Researcher: The target is a bacterial DUF86 domain-containing protein: MDTDNTTIHDLLFTLYERTSQTFTKEELEWFAGAIEQAEIVATSLQGAISNAAFLIEQESMLSVKHHMPDLLWSTMHQLDAIRGLLHVGGSAAYRLRHPEKFEKKESKPTADIEQLRKQV

The starting binder is a 93-residue minibinder: MSKRERLEELFEEFMEGGNPRSLGRQADIIDEVDDLIEEVFGDDEEEAEEHRESFEHMLRNNARYAEKVLEFADDEEDLEAAEEFLERLRRRR

A model of the two together, with the target as the first chain:
């Protein structure tokens, strides 16, 4: 993992990947909802970019051009968040559609837990 | 602060993205923006019309965002802000 350039996408995916093995169906449904949240953010971002482009072309309120570097950095961060939401939400949605690929091995948690406690 | 500087400040508020609570603030200031465009540019109808078109463009984009918030958000405060914004737009016209 490259810690020098950790992004919102990387943080979200790492946290999801480390915790998702134990998620219930209800938790997976909640995380699949991240796809809808990504659509909300993308709609806002599209509007913000469209607004800025329109104002620059019309030369209306030209003072807004002074905020272009901030807009560009904000756009980059929002796109990174959108990528994270889609990655996590897409992974959860895929798992909901293919439960047989993920039902493996946790089927014996009670037995494994009891055996582990006896070793302590 | 001059009226022109105030109008420019308010235009920047409508350019914000990614925060549904901005919609509630925007609903509160729509009338002030309409008034300021007339006060600042009323002597030049062509320029006033250009700024009205810019404002209408931002309002349409933010209405699309508010509609997505209503469709997909689950926070009551976010939903209230989006509803307030869309209701204010309906009354404006």
């Amino acid at each position: 993992m490259d810690t020098d350039n950790t992004t919102i996408h990387d943080l979200l995916f790492t946290l999801y990947e480390r915790t998702s093995q134990t998620f219930t169906k209800e938790e997976l449904e909640w995380f699949a909802g991240a796809i809808e949240q990504a659509e909300i953010v993308a709609t806002s971002l599209q509007g913000a970019i469209s607004n800025a482009a329109f104002l620059i072309e019309q030369e209306s309120m030209l003072s807004v051009k002074h905020h272009m570097p901030d807009l560009l950095w904000s756009t980059m961060h929002q796109l990174d968040a959108i990528r994270g939401l889609l990655h996590v939400g897409g992974s959860a949605a895929y798992r909901l559609r293919h439960p047989e690929k993920f039902e493996k091995k946790e089927s014996k948690p009670t037995a494994d837990i009891e055996q582990l406690r006896k070793q302590v | 602060m001059s009226k022109r500087e105030r109008l420019e400040e308010l235009f920047e508020e409508f350019m914000e993205g990614g925060n549904p609570r901005s919609l509630g603030r925007q609903a509160d200031i729509i009338d002030e923006v309409d008034d300021l465009i007339e006060e600042v540019f009323g002597d030049d109808e062509e320029e006033a019309e250009e700024h009205r078109e810019s404002f209408e463009h931002m309002l349409r984009n933010n209405a699309r965002y508010a509609e997505k918030v209503l469709e997909f958000a689950d926070d009551e405060e976010d939903l209230e802000a989006a509803e307030e914004f869309l209701e204010r737009l309906r009354r404006r016209r």

Where do they meet?

Modeller: The binder's first and third helices lie against a helical stretch of the target from Glu36 to Gln58, the loop around Met61, and the helix carrying His67. All structures and outcomes here are computed, and none comes from an assay.

Researcher: Binder Glu12 hydrogen-bonds to target His67, while binder His57 bonds to target Ser50 and rests against Asn51 and Phe54. Does p.Glu12Asp + p.His57Val favour complex formation?

Modeller: It is predicted to disfavour it, with no reliable placement on the target. Aspartate may fall short, and valine has no side-chain hydrogen bond to offer. The starting binder remains the working design.

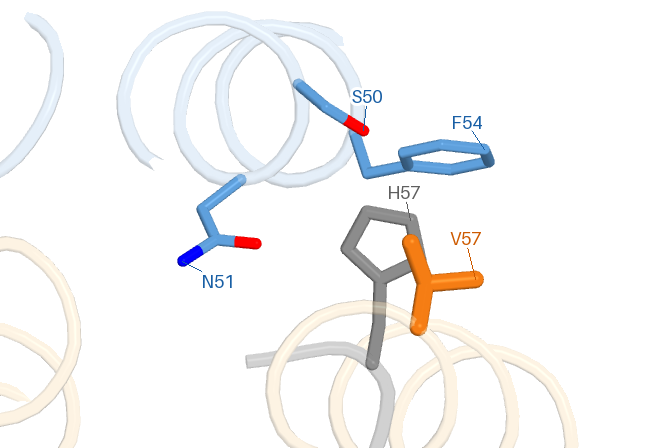
The p.His57Val change beside target Ser50, Asn51 and Phe54, with the old side chain gray, the new orange and the target blue. Each close-up shows one of several predicted models, with close polar atoms joined by dashes; the text follows the consensus of the predictions, so the two can differ.

Researcher: Binder Glu8 leans on target Met61, and binder Gly17 grazes target Ser44. With p.Glu8Phe + p.Gly17Leu, is the complex more or less stable?

Modeller: Less stable, by prediction, with no dependable arrangement. The binder's loop may need glycine's flexibility at 17, though either change could be responsible.

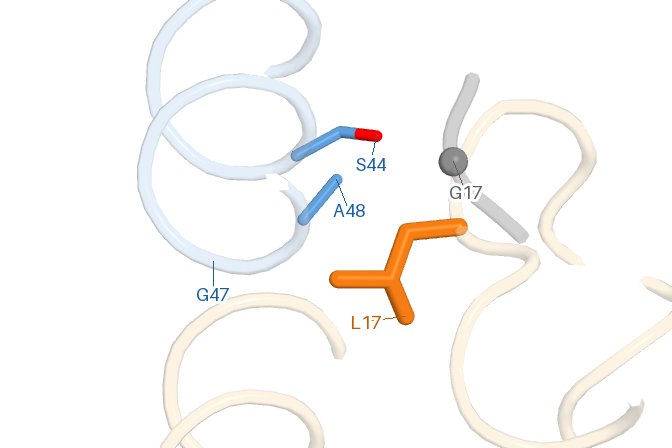
The p.Gly17Leu change near target Ser44, Gly47 and Ala48.

Researcher: Binder Phe11 has no consistent target contact, and Phe14 only brushes target Asn51. Would p.Phe11Arg + p.Phe14Trp bind weaker or stronger?

Modeller: Weaker, the prediction says, and its placement is uncertain. The original contacts explain little; these rings may support the binder's own fold.

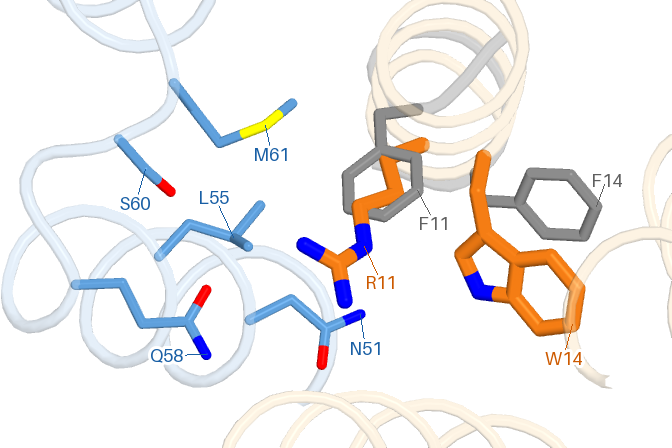
The p.Phe11Arg + p.Phe14Trp changes near target Asn51, Leu55 and Met61.

Researcher: Binder Glu53 skims target Phe54 and Gln58. Binder Asn61 lies against target Gly47 and hydrogen-bonds to Ser50 and Asn51. What do you expect from p.Glu53Gly + p.Asn61Ser?

Modeller: Expect weaker binding, with no clear docking. Serine may be too short to bridge both partners, and glycine tends to loosen a helix.

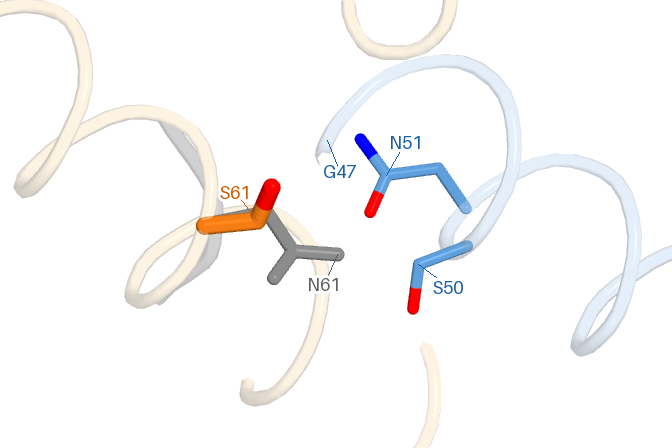
The p.Asn61Ser change beside target Gly47, Ser50 and Asn51.

Researcher: Binder Gly18 makes a backbone hydrogen bond to target Ser44, and binder Arg64 grazes target Thr43. Is the complex favoured by p.Gly18Leu + p.Arg64Ile?

Modeller: Favoured, as modelled, so this becomes the working design. Leu18 keeps the bond and covers target Ser44, Gly47 and Ala48, while Ile64 stays marginal. Those small target residues probably leave room for a nonpolar side chain, though neither change is seen alone.

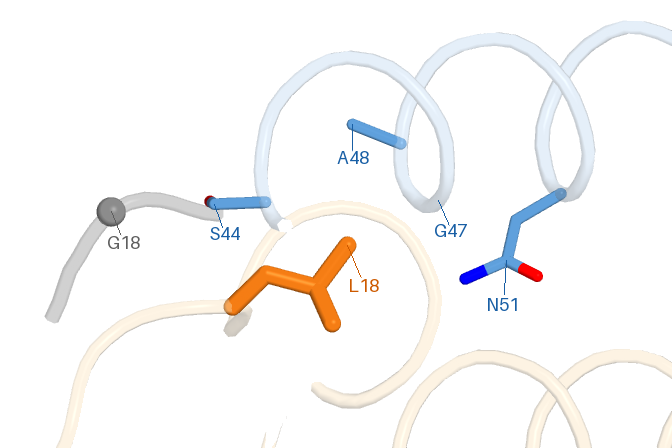
The p.Gly18Leu change beside target Ser44, Gly47 and Ala48.

Researcher: Leu18 covers that patch, and binder Lys68 lies against target Glu39 and Thr43, forming a salt bridge with the glutamate. How stable is the complex with p.Leu18Thr + p.Lys68Trp?

Modeller: Far less stable, by prediction, with no trustworthy placement. Threonine probably covers less of the patch, and tryptophan cannot pair charges.

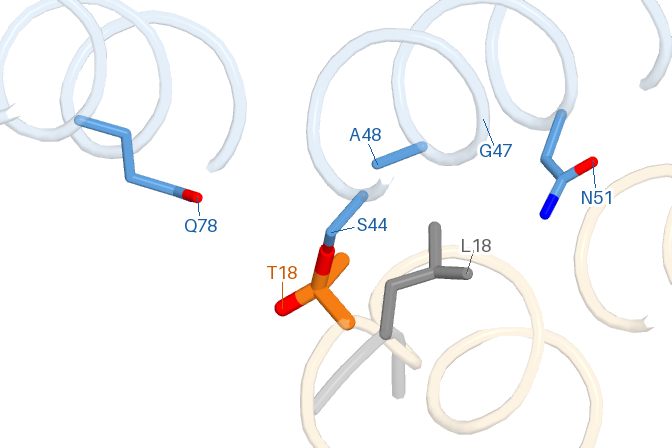
The p.Leu18Thr change near target Ser44, Gly47 and Ala48.

Researcher: Lys68 has its salt bridge, and binder Val69 just reaches target Ile40. Is p.Lys68Tyr + p.Val69Leu weaker or stronger?

Modeller: Predicted weaker, and it finds no settled position. Losing the positive charge opposite target Glu39 is a plausible cause.

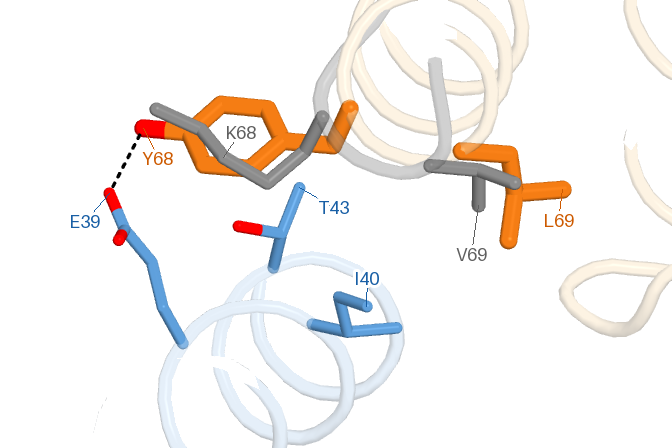
The p.Lys68Tyr + p.Val69Leu changes near target Glu39, Ile40 and Thr43.

Researcher: Binder Tyr65 rests on target Thr43 and Ser44, beside Leu18's patch. What about p.Leu18Gly + p.Tyr65Phe?

Modeller: Expect much weaker binding, with the docking unresolved. Glycine gives up leucine's packing, a likelier cause than the missing hydroxyl at 65.

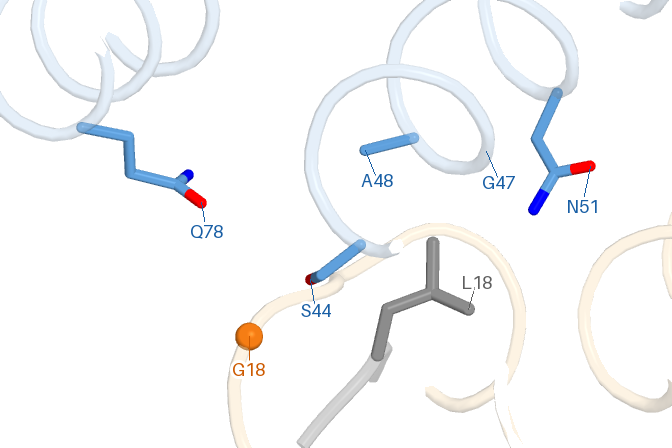
The p.Leu18Gly change near target Ser44, Gly47 and Ala48.

Researcher: Further along from Tyr65, binder Phe72 lies across target Glu36, Glu39 and Ile40. Does p.Tyr65Asp + p.Phe72Gln favour the complex?

Modeller: It is computed to disfavour it strongly, leaving no credible arrangement. Two rings give way to polar groups, probably costing packing and bringing negative charge toward an acidic stretch.

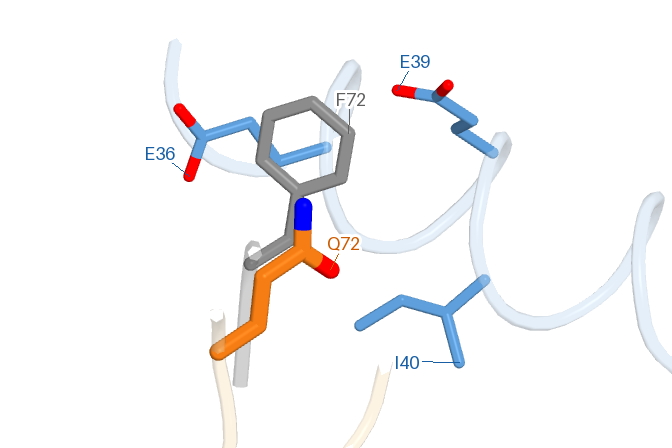
The p.Phe72Gln change beside target Glu36, Glu39 and Ile40.

Researcher: Binder Met58 contacts target Asn51 and Leu55, and Leu18 still covers its patch. Is the complex more or less stable with p.Leu18Glu + p.Met58Arg?

Modeller: Much less stable, as modelled, and not reliably placed. Both changes put charge where nonpolar side chains pack, and burying charge is probably costly.

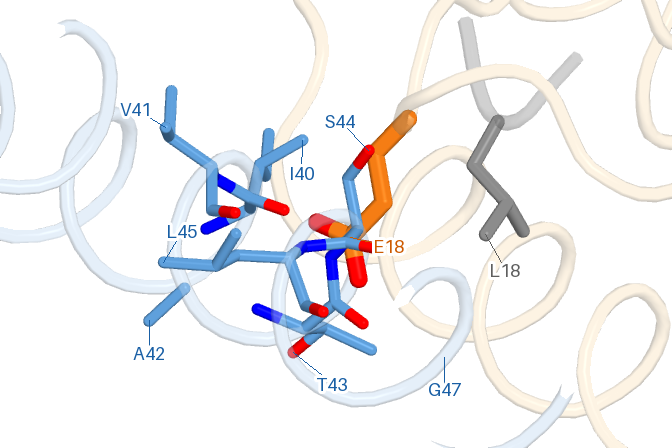
The p.Leu18Glu change near target Thr43, Ser44 and Gly47.

Researcher: Binder Glu50 brushes target Gln58, and Tyr65 sits on target Thr43 and Ser44. Would p.Glu50Lys + p.Tyr65Leu bind weaker or stronger?

Modeller: Stronger, by prediction, and both are carried forward. Lys50 hydrogen-bonds to the backbone of target Gln58, and Leu65 keeps tyrosine's partners, so a ring seems unnecessary there. Lysine may also suit the neighbouring target Glu59.

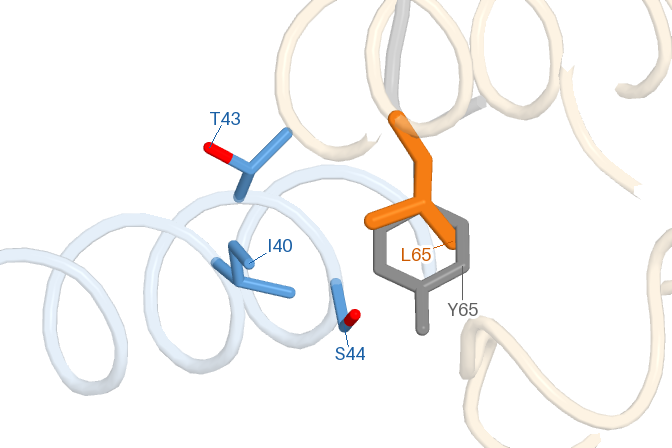
The p.Tyr65Leu change beside target Ile40, Thr43 and Ser44.

Researcher: Binder Glu12 rests against and bonds to target His67, and binder Glu53 now bonds to target Gln58. What do you expect from p.Glu12Leu + p.Glu53Asp?

Modeller: Expect stronger binding; both join the working design. Leu12 nestles against target Met61 and His67, while Asp53 only skims target Phe54. The added nonpolar contact may outweigh the two lost hydrogen bonds.

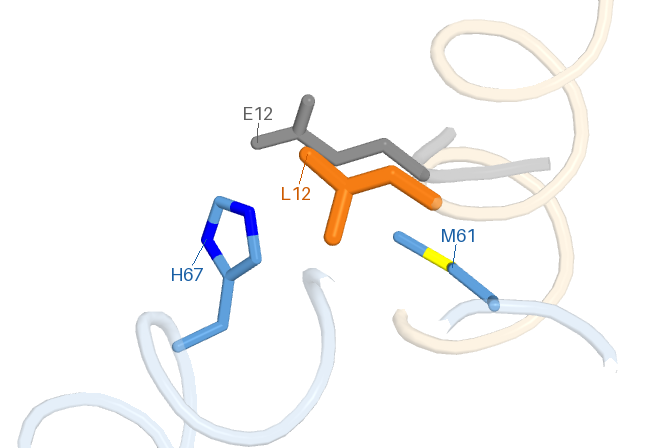
The p.Glu12Leu change beside target Met61 and His67.

Researcher: Asp53 has that light contact, and Phe72 covers target Glu36, Glu39 and Ile40. Is the complex favoured by p.Asp53Glu + p.Phe72Leu?

Modeller: The prediction is about level, so neither is kept. Glu53 regains the bond to target Gln58, and Leu72 reaches the same three partners, suggesting that nonpolar bulk suffices at 72.

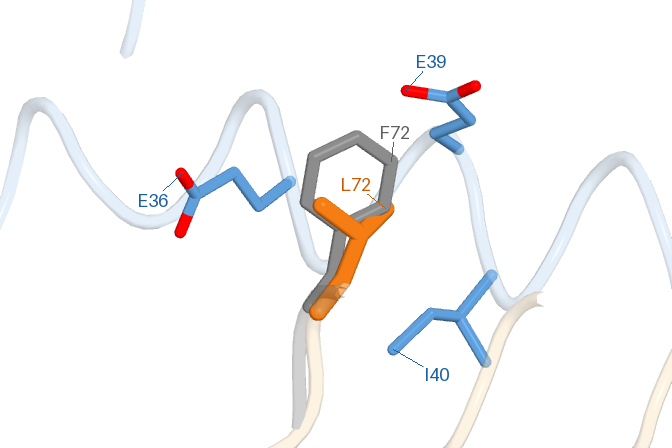
The p.Phe72Leu change beside target Glu36, Glu39 and Ile40.

Researcher: Binder His51 touches target Ser60 and bonds to its backbone. His57 bonds to target Ser50's side chain and backbone and leans on Phe54. How stable is the complex with p.His51Asn + p.His57Phe?

Modeller: About equally stable, as computed, so the working design stands. Binder Asn51 shifts both packing and backbone bond to target Met61. Phe57 lies on target Ser50, Asn51 and Phe54, perhaps trading hydrogen bonds for packing.

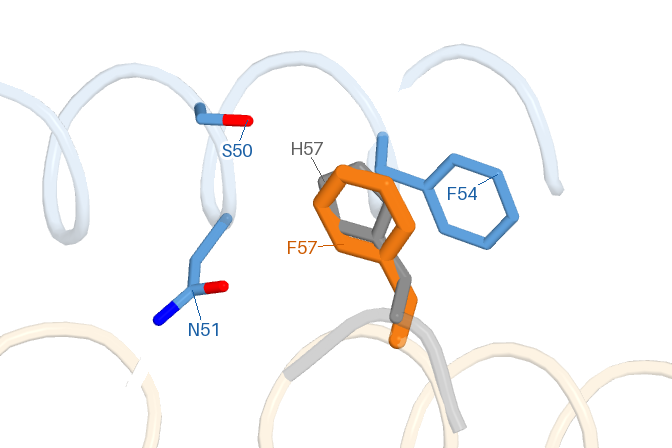
The p.His57Phe change beside target Ser50, Asn51 and Phe54.

Researcher: His57 retains those bonds, and Met58 touches target Asn51. Is p.His57Phe + p.Met58Ile weaker or stronger?

Modeller: Predicted far weaker. Phe57 packs as before and Ile58 reaches target Asn51 and Leu55, so the contacts don't explain it. Branched isoleucine may fit the helix poorly, or p.His51Asn may have offset a cost of Phe57 earlier.

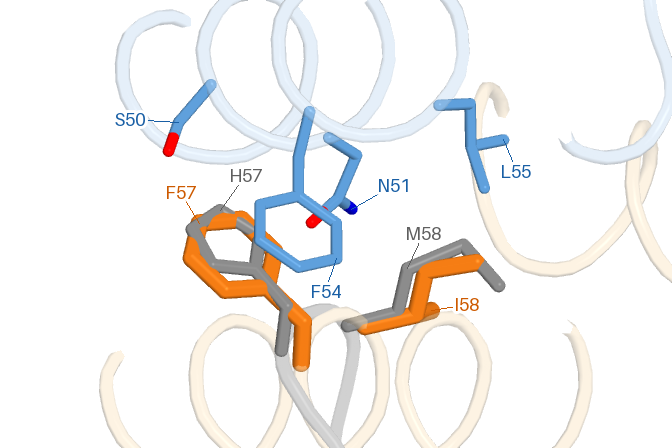
The p.His57Phe + p.Met58Ile changes near target Ser50, Asn51, Phe54 and Leu55.

Researcher: Binder Glu16 grazes target His67, and His51 bonds to the backbone of target Ser60. What about p.Glu16Met + p.His51Asn?

Modeller: Expect stronger binding, and both are kept. Met16 reaches target Asp70 and Leu71, binder Asn51 again engages target Met61, and binder Leu12 and Met15 gain target Leu62. The wider nonpolar contact probably helps, though methionine's share isn't isolated.

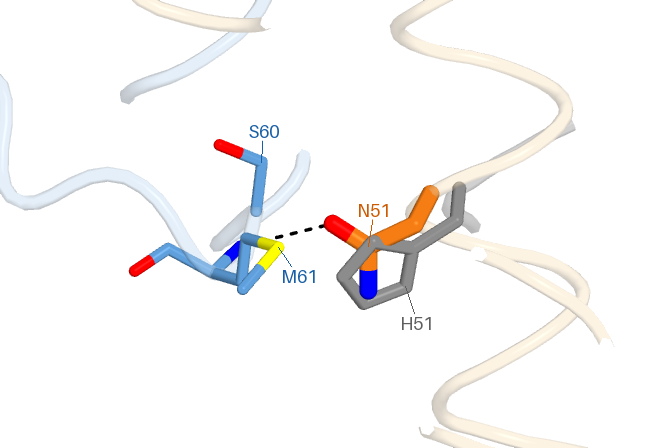
The p.His51Asn change beside target Ser60 and Met61.

Researcher: Leu65 rests on target Thr43 and Ser44, and Lys68 contacts target Thr43 and pairs with Glu39. Does p.Leu65Asp + p.Lys68Phe favour the complex?

Modeller: It is predicted to disfavour it heavily. Asp65 keeps only target Ser44, Phe68 packs without a salt bridge, and Leu18 loses target Ser44 and Gly47. Adding negative charge and removing positive charge probably suits this acidic end poorly.

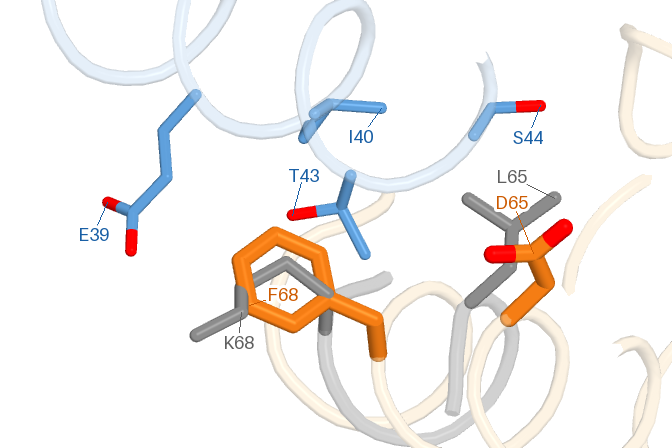
The p.Leu65Asp + p.Lys68Phe changes near target Glu39, Thr43 and Ser44.

Researcher: Which design comes out best?

Modeller: The one carrying p.Glu12Leu + p.Glu16Met + p.Gly18Leu + p.Glu50Lys + p.His51Asn + p.Glu53Asp + p.Arg64Ile + p.Tyr65Leu. It is predicted to bind far better than the start, with a well-defined interface: MSKRERLEELFLEFMMGLNPRSLGRQADIIDEVDDLIEEVFGDDEEEAEKNRDSFEHMLRNNAILAEKVLEFADDEEDLEAAEEFLERLRRRR

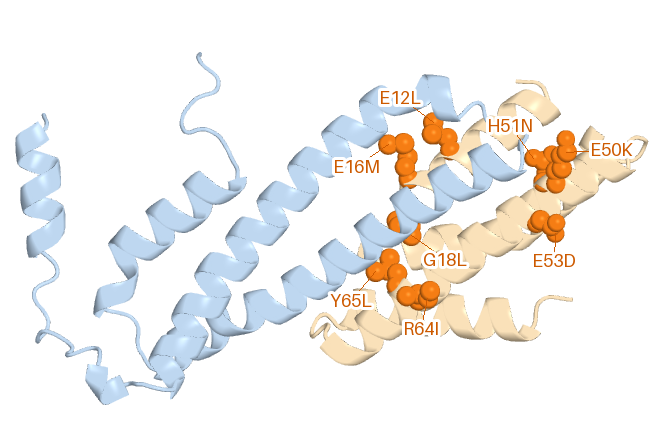
The final complex, target pale blue and binder pale orange, with changed side chains as orange spheres.

Researcher: What does this target want from a binder?

Modeller: The predictions favour nonpolar side chains at binder 11, 12, 15 and 16, along the target surface from Leu55 through Met61 and Leu62 to Leu71. They favour leucine at 18 and 65 over target Thr43, Ser44, Gly47 and Ala48, methionine at 58, and phenylalanine or leucine at 72 against target Ile40.

Polar contacts complete the interface: binder Asn61 and His57 around target Ser50, binder Asn51 at target Met61's backbone, and binder Lys50 and Lys68 paired with target Glu59 and Glu39.

Every candidate that replaces Leu18, Met58 or Lys68, or puts aspartate at 65, fares worse, so the predictions argue against those moves. Because the changes come in pairs, each single-position preference remains an inference.